Shaping a minibinder against a halobacterial winged helix protein

The target is a winged helix-turn-helix domain-containing protein from Halobacteria, possibly one domain of a longer chain. Its site is mostly helical, with many phenylalanines and leucines and a scattering of charged side chains.

Target sequence: MGDPKLSKRLFRQFLVALETMKPEQWDRSDFEAVSGLFQGLAHEARLALLLGIYHGKSLNEIAEFLEITRGGMQDHLEKLIDCELLYRPEETGKTYGLTPFGLFFVEFLLQNEETLVEALGELRLEEKRVELAVEEVRNEAEEQDISLSEKEWQRKVHSRKWEQAWDDVKDSLGVGE

Starting binder, 63 residues in three helices: STEELRRSVEEFAKEFPPKSRRLLLSGFDFFERAPKDPGMSGAQRLFAAFIYLLSMIIAIRRR

Predicted complex (target, then binder):
């Protein structure tokens, strides 16, 4: 968690940037297409395919690395073409290239790989906190053989989540040392 | 103007450590270049805007 003033300045910067794109000109089909782009990227094999192609690896090398069949590989390639991240230079060829959009995205990933992986790890810790809080409240109720109302349940889970998140914030800031 | 916006982003990025600064600048570059490429669709430009937003959120959290 950063300085609240800094967060407000960043958000204002983003709003200025959005005005240059004239967001009022976007429609529902644009948002549906963006959703498809995120879905097309939401698979480790497809991300590995993009990176492998960027680095000049053959499809056989990538399939071997991923331990998948050529049929499974073909399904991923088709989804990446549908998302306009890859293209096939020749209709009958077996080579694939990155589109200009795909190239921009892969280069963004490569420039920031370490930072993005670290940020994802932090996010997964937050998700794990929620899972742990739910399990702890459930175990306590079972152990005491009591039935919690919906309101009591939600309150206990929320409180437990908050305690865990607060402890992690203190650790991240070095407050315990 | 676009040049004015870029200068503002570059000045703002100086407030961040080197890794976060690179994330902000590369995310903005992706966002800025998408509208200028004649092959980019509206959806691709919107996706680039979401990536830039994500870059900002990550940079704040990791400052």
């Amino acid at each position: 968690m950063g300085d609240p003033k800094l967060s407000k300045r960043l958000f204002r910067q983003f709003l200025v940037a959005l005005e240059t794109m004239k967001p009022e000109q976007w429609d529902r089909s644009d948002f549906e297409a963006v959703s498809g782009l995120f879905q097309g990227l939401a698979h480790e094999a497809r991300l590995a395919l993009l990176l492998g192609i960027y680095h000049g690896k053959s499809l056989n090398e990538i399939a071997e690395f991923l331990e998948i069949t050529r049929g499974g590989m073909q399904d991923h390639l088709e989804k990446l073409i549908d998302c306009e991240l890859l293209y096939r230079p020749e209709e009958t060829g077996k080579t694939y290239g990155l589109t200009p959009f795909g190239l921009f995205f892969v280069e963004f990933l490569l420039q920031n790989e370490e930072t993005l992986v670290e940020a994802l790890g932090e996010l997964r810790l937050e998700e794990k906190r929620v899972e742990l809080a739910v399990e702890e409240v459930r175990n306590e109720a079972e152990e005491q053989d009591i039935s919690l109302s919906e309101k009591e349940w939600q309150r206990k889970v929320h409180s437990r989540k908050w305690e865990q998140a607060w402890d992690d914030v203190k650790d991240s800031l070095g407050v315990g040392e | 103007s676009t040049e004015e916006l870029r200068r503002s982003v570059e000045e703002f990025a100086k407030e961040f450590p080197p890794k976060s600064r690179r994330l902000l600048l590369s995310g903005f570059d992706f966002f800025e270049r998408a509208p200028k490429d004649p092959g980019m669709s509206g959806a691709q430009r919107l996706f680039a805007a979401f990536i830039y937003l994500l870059s900002m959120i990550i940079a704040i959290r990791r400052r």

All structures and outcomes here are computed, and no experiment supports them. Each step alters the baseline, the best design so far. Replaced residues belong to the binder, and the partners they touch belong to the target.

Step 1. Problem: Arg22 in helix 2 hydrogen-bonds to the backbone of target Gln111, and Tyr52 in helix 3 grazes Gln13, Phe14 and Ala17. What do Arg22→Gln and Tyr52→Phe do? Solution: The design ranks better and becomes the baseline. Gln22 only brushes Gln111 and Asn112, but Phe52 settles against target Phe14, as does binder Phe31. Shedding the hydroxyl may suit this nonpolar patch, though the paired replacements leave the credit open.

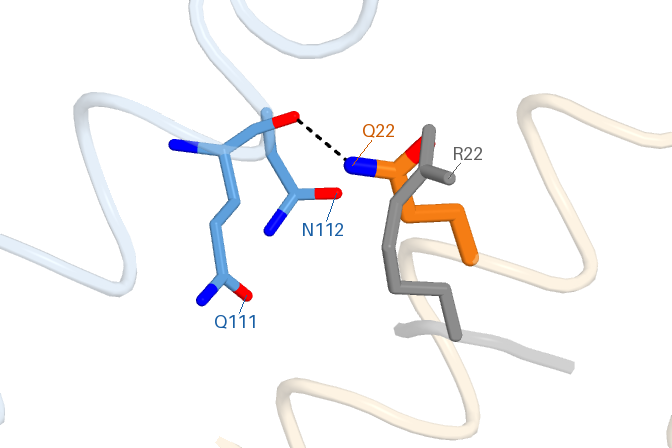
Arg22→Gln beside target Gln111 and Asn112, with the old side chain gray, the new one orange and target residues blue. Each close-up shows one of several predicted models, with close polar atoms joined by dashes; only those that persist from model to model count as bonds in the text.

Step 2. Problem: Ala49 in helix 3 rests against target Phe14. How does Ala49→Ser fare? Solution: Predicted binding is weaker. Serine makes only glancing contact with Phe14, Leu18 and Met21, which probably offer its hydroxyl no good partner.

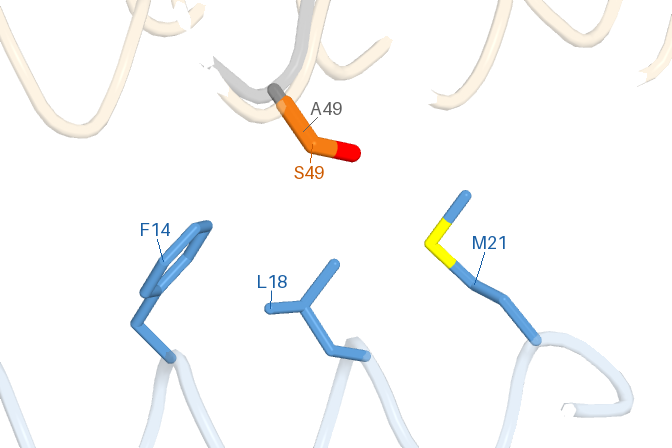
Ala49→Ser with target Phe14, Leu18 and Met21.

Step 3. Problem: In helix 3, Phe47 nestles among target Leu37, Phe38, Leu41, Phe101 and Phe105, while Ile58 touches Ala119. What follows from Phe47→Trp and Ile58→Phe? Solution: The pair is predicted to be severely damaging. The binder can no longer be placed reliably, so its new contacts are unknown. Tryptophan may overfill the pocket, but the bulkier residue at 58 could also be responsible.

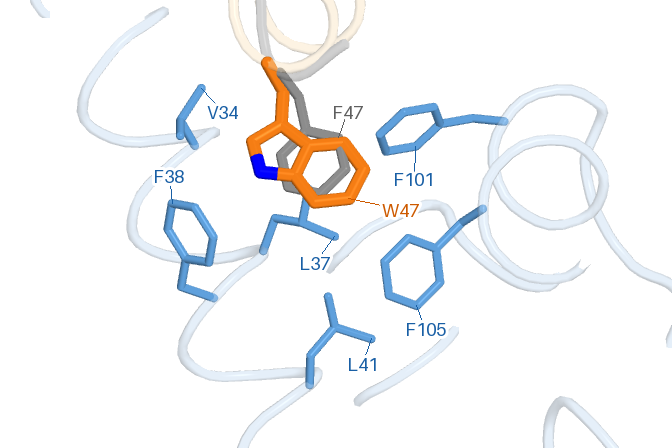
Phe47→Trp with target Leu37, Phe38, Leu41, Phe101 and Phe105.

Step 4. Problem: In helix 1, Ser8 hydrogen-bonds to target Gln13 and Val9 skims Leu10. What is the effect of Ser8→Ala and Val9→Ser? Solution: The change is computed to be unfavorable. Ala8 meets Arg9 and Leu10 but loses the hydrogen bond, and Ser9 stays marginal. Binder Glu15 also approaches the like-charged target Asp3. The lost bond and this repulsion may both contribute.

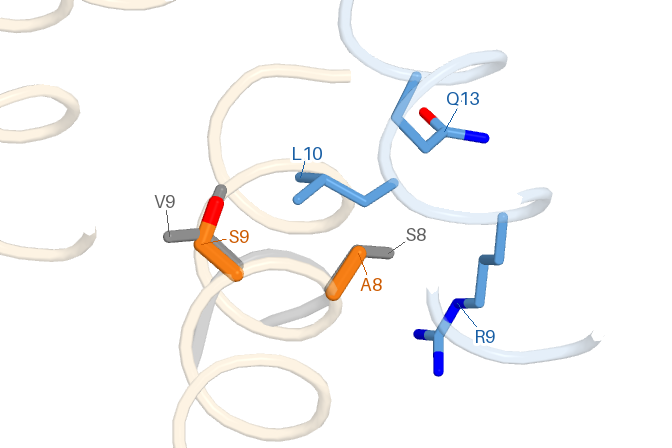
Ser8→Ala and Val9→Ser with target Arg9, Leu10 and Gln13.

Step 5. Problem: Gln22 lightly touches target Gln111 and Asn112. What happens with the reversal Gln22→Arg? Solution: It is predicted to be tolerated, ranking about the same, and the baseline keeps Gln22. Arginine restores the hydrogen bond to the Gln111 backbone without evident benefit. This points to Tyr52→Phe as the source of the gain in step 1.

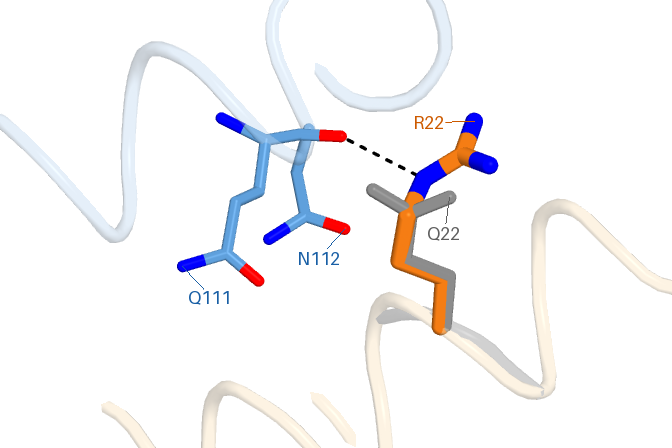
Gln22→Arg with target Gln111 and Asn112.

Step 6. Problem: Ser8 bonds to target Gln13, and Arg33 in helix 2 lies against Phe104. Where do Ser8→Ala and Arg33→Lys leave the design? Solution: It ranks worse. Lys33 keeps the Phe104 contact, while Ala8 hardly reaches Leu10 and Gln13. The missing hydrogen bond is a suspect shared with step 4, although lysine may add its own cost.

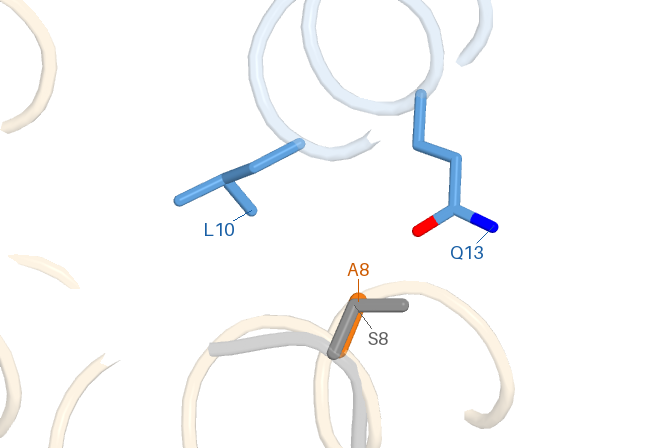
Ser8→Ala with target Leu10 and Gln13.

Step 7. Problem: Arg61, near the end of helix 3, forms a salt bridge with target Glu126. How does Arg61→Lys compare? Solution: The replacement is predicted to be harmful. Lysine loses the bridge and sits near the positive target Arg129. Its shorter reach may turn attraction into repulsion, even though the charge is conserved.

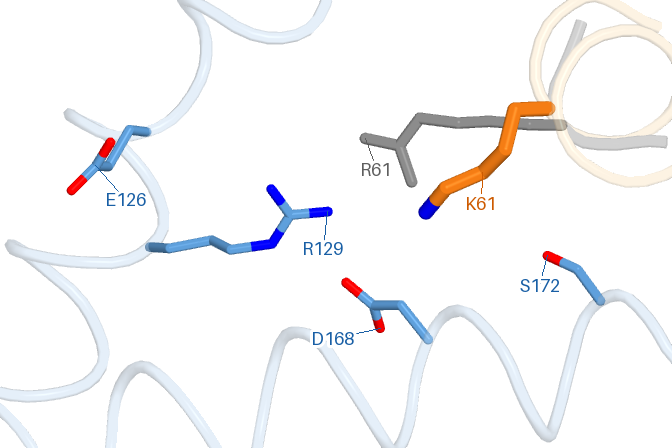
Arg61→Lys with target Glu126, Arg129, Asp168 and Ser172.

Step 8. Problem: Ala49 touches target Phe14, and Ile60 in helix 3 has no consistent partner. What comes of Ala49→Leu and Ile60→Tyr? Solution: Predicted binding is weaker. Leu49 reaches Phe14, Leu18 and Met21, but binder Phe31 loses its hold on Phe14, and Tyr60 merely grazes Ser7. Leucine may crowd its neighbor, though the tyrosine's share is unknown.

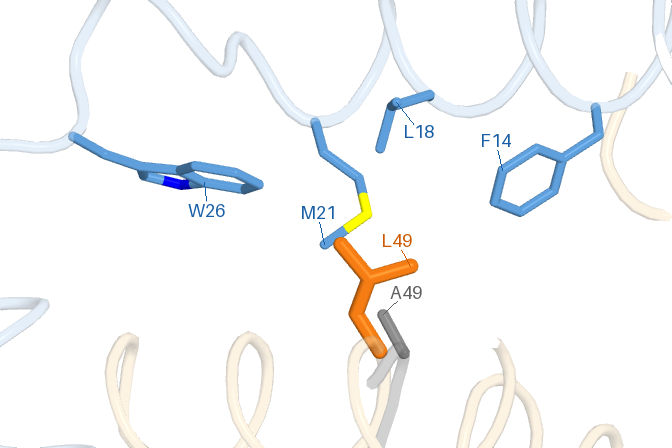
Ala49→Leu with target Phe14, Leu18, Met21 and Trp26.

Step 9. Problem: Arg62 in helix 3 forms salt bridges with target Glu118 and Glu122. What does Arg62→Met do? Solution: The design ranks worse. Methionine lies along Thr115 and Glu118, and binder Met56 loses contact with Phe14. A neutral chain probably cannot make up for charge pairing on this acidic surface.

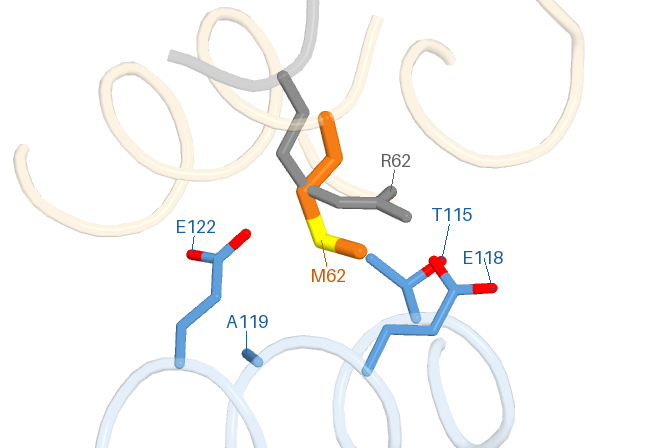
Arg62→Met with target Thr115, Glu118, Ala119 and Glu122.

Step 10. Problem: Lys19 in helix 2 pairs with target Glu114 and Glu118. How does Lys19→Leu fare? Solution: It is computed to be unfavorable. Leucine still touches Glu114 but forms no salt bridge, suggesting again that these glutamates favor a positive partner.

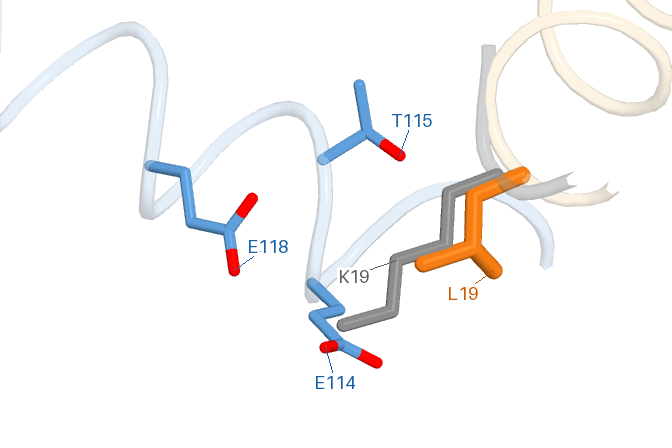
Lys19→Leu with target Glu114, Thr115 and Glu118.

Step 11. Problem: In helix 2, Phe31 contacts target Phe14, Ala17 and Met21, while Ala34 has no lasting contact. What follows from Phe31→Tyr and Ala34→Val? Solution: The pair is predicted to be advantageous, and both enter the baseline. Tyr31 retains Phe14 and Met21, Val34 reaches Phe101, and binder Arg33 gains a salt bridge to target Glu107. Valine may fill spare room beside the aromatic ring, but neither replacement is tested alone.

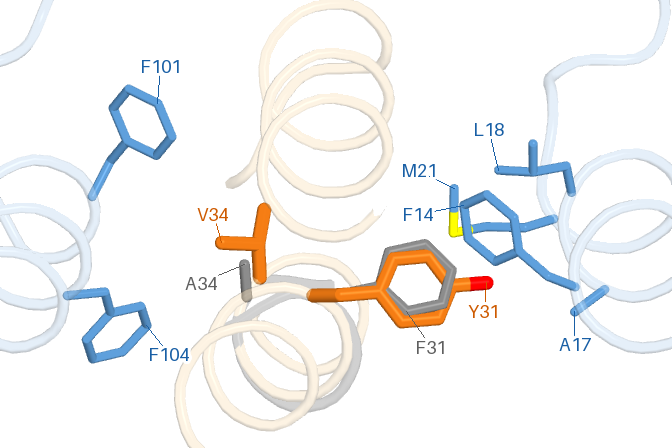
Phe31→Tyr and Ala34→Val with target Phe14, Met21, Phe101 and Phe104.

Step 12. Problem: Leu23 in helix 2 leans on target Phe108 and Asn112, and its backbone hydrogen-bonds to Asn112. What is the effect of Leu23→Ser? Solution: Predicted binding is weaker. Serine hydrogen-bonds to Asn112 and Thr115 but gives up Phe108. Covering that ring appears to be worth more than the added polar contact.

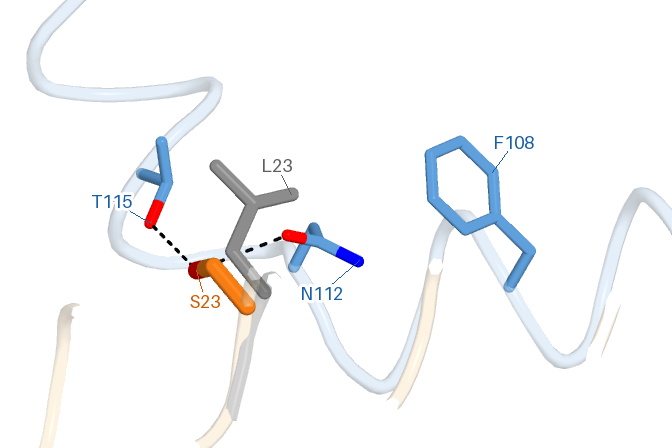
Leu23→Ser with target Phe108, Asn112 and Thr115.

Step 13. Problem: Met56 in helix 3 contacts target Leu10 and Phe14. What happens with Met56→Leu? Solution: The replacement is predicted to be helpful and joins the baseline. Leu56 keeps Leu10 and exchanges Phe14 for Leu173, while binder Ile57 gains target Val169. The branched, less flexible chain may seat this end of the helix more snugly.

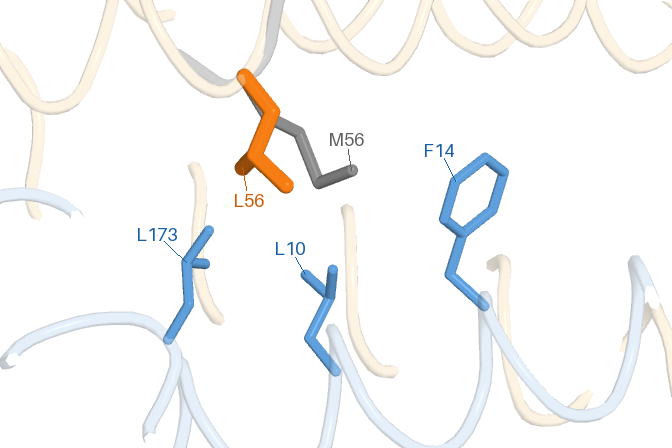
Met56→Leu with target Leu10, Phe14 and Leu173.

Step 14. Problem: In helix 1, Leu5 touches target Gln13 and Phe14, and Phe12 covers Leu6, Ser7 and Leu10. How do Leu5→Ile and Phe12→Leu compare? Solution: The design ranks worse. Ile5 moves to Val16 and Ala17, Leu12 meets Leu6, Arg9 and Leu10, and binder Ser8 loses its bond to Gln13. Helix 1 seems to slide out of its earlier fit.

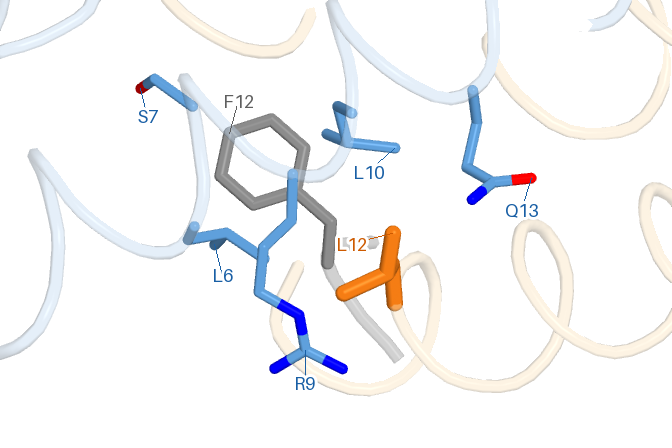
Phe12→Leu with target Leu6, Ser7, Arg9, Leu10 and Gln13.

Step 15. Problem: Phe12 sits against target Leu6, Ser7 and Leu10, and Arg33 touches Phe104 while pairing with Glu107. What comes of Phe12→Leu and Arg33→Lys? Solution: Predicted binding is much weaker. Leu12 loses Ser7, Lys33 loses the salt bridge, and binder Leu56 parts from Leu10. Loosening separate regions at once may explain the size of the drop.

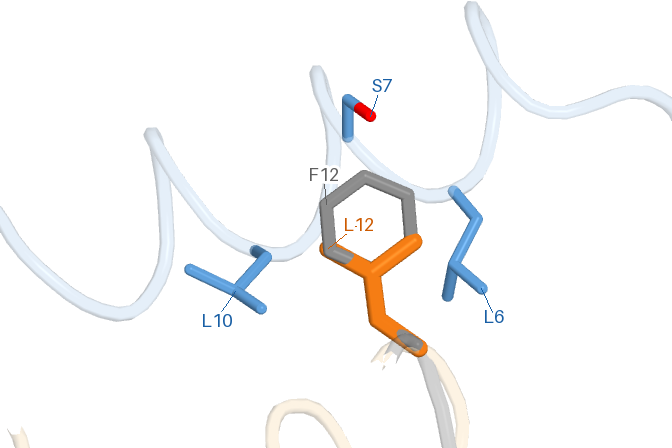
Phe12→Leu with target Leu6, Ser7 and Leu10.

Step 16. Problem: Val9 now rests on target Leu10, which Phe12 also contacts along with Leu6 and Ser7. What do Val9→Ser and Phe12→Leu do? Solution: Together they are computed to be strongly unfavorable. Ser9 hydrogen-bonds to Gln13 and Leu12 lies against Arg9 and Leu10, while binder Leu5 leaves Phe14. Reduced nonpolar cover probably matters. Every design with Leu12 ranks below its baseline, but each carries a second replacement.

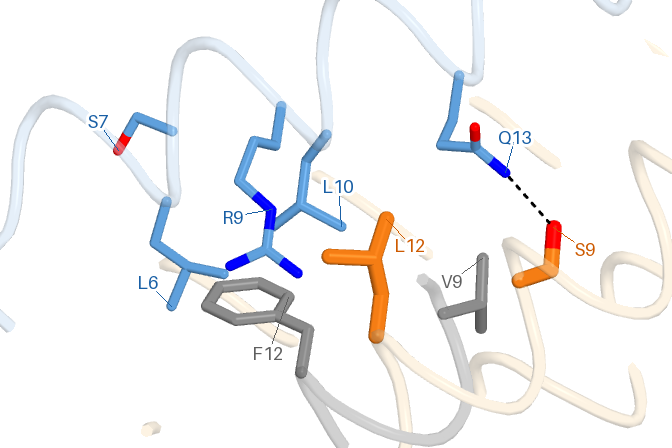
Val9→Ser and Phe12→Leu with target Leu6, Ser7, Arg9, Leu10 and Gln13.

Step 17. Problem: In helix 3, Leu46 fits against target Trp26, Phe31 and Val34, and Phe52 against Phe14. Where do Leu46→Ile and Phe52→Leu leave the design? Solution: It ranks far worse. Ile46 trades target Phe31 for Asp30, and Leu52 loses Phe14, only brushing Ala17. Both new residues are hydrophobic, so the likely cause is shape, with each losing an aromatic partner.

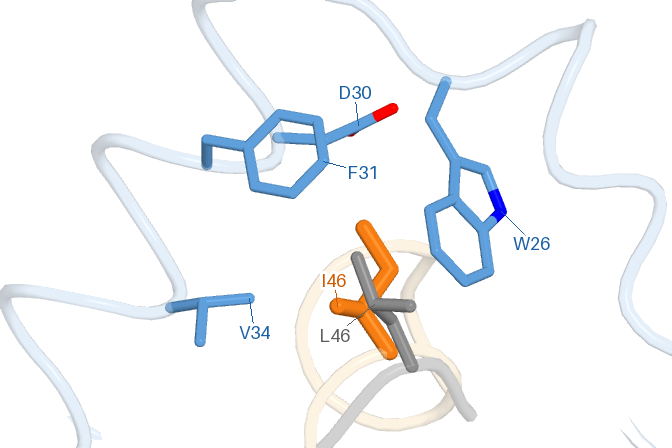
Leu46→Ile with target Trp26, Asp30, Phe31 and Val34.

Step 18. Problem: Ile57 contacts target Trp166 and Val169, while Arg62 touches Ala119 and pairs with Glu118 and Glu122. What follows from Ile57→Val and Arg62→Trp? Solution: The pair is predicted to be harmful. Val57 holds no stable contact, and Trp62 spreads over Ala119, Glu122 and Leu123 without salt bridges. The lost charge echoes step 9, though valine's shorter reach may also count.

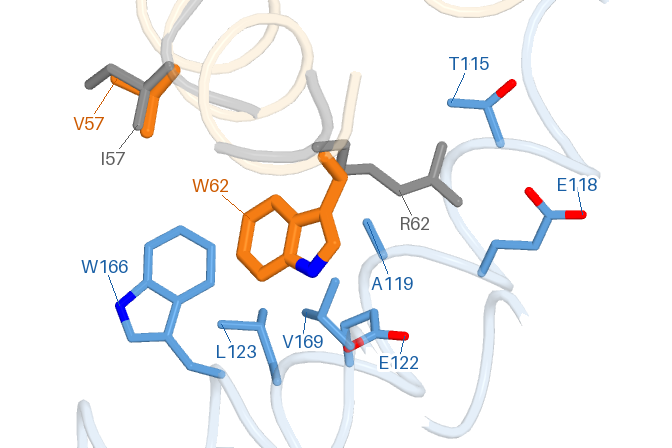
Ile57→Val and Arg62→Trp with target Glu118, Glu122, Leu123, Trp166 and Val169.

Step 19. Problem: Arg33 pairs with target Glu107 beside Phe104, and Gln44 in helix 3 hydrogen-bonds to Glu84 beside Phe101. How do Arg33→Lys and Gln44→Met fare? Solution: Predicted binding is weaker. Lys33 keeps Phe104, and Met44 touches Glu84 and Phe101, but the salt bridge and hydrogen bond are gone. Either loss could account for the result.

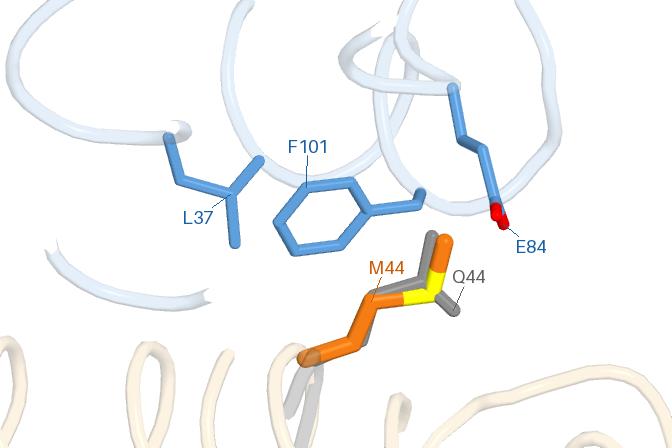
Gln44→Met with target Leu37, Glu84 and Phe101.

The best design is the baseline from step 13, carrying Arg22→Gln, Phe31→Tyr, Ala34→Val, Tyr52→Phe and Met56→Leu. It ranks far better than the start, and its interface is predicted with confidence.

Final sequence: STEELRRSVEEFAKEFPPKSRQLLLSGFDFYERVPKDPGMSGAQRLFAAFIFLLSLIIAIRRR

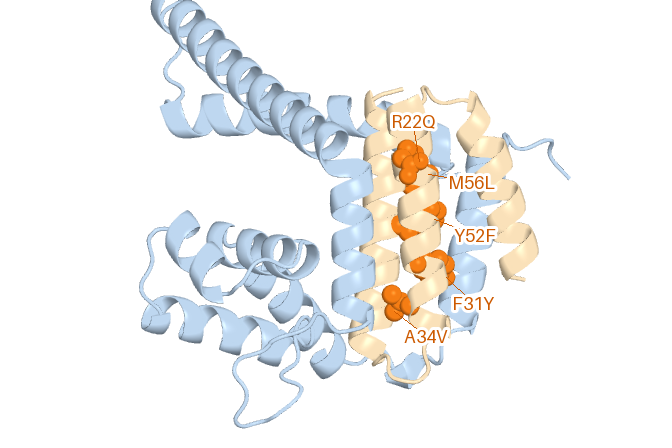
The final complex, with the target pale blue, the binder pale orange and side chains that differ from the start as orange spheres.

The predictions favor a closely fitted hydrophobic face. Binder Phe47, Phe30, Val34 and Leu46 cover the target's central nonpolar surface, and Leu23 covers Phe108. Phe52 and Tyr31 meet target Phe14, with a small nonpolar residue preferred nearby at 49. Binder Phe12, Val9, Leu56 and Ile57 extend the interface over target Leu10, Val169 and Leu173.

Around that face, the predictions favor positive binder residues near the target's glutamates, namely Lys19, Arg33, Arg61 and Arg62, along with hydrogen bonds from Ser8 and Gln44. Position 22 accepts glutamine or arginine. They argue against serine at nonpolar contacts, neutral residues in place of salt bridges, and assuming that lysine can stand in for arginine. Extra bulk at 47 or 49 and leucine at 12 or 52 also look risky, although that evidence comes only from paired replacements.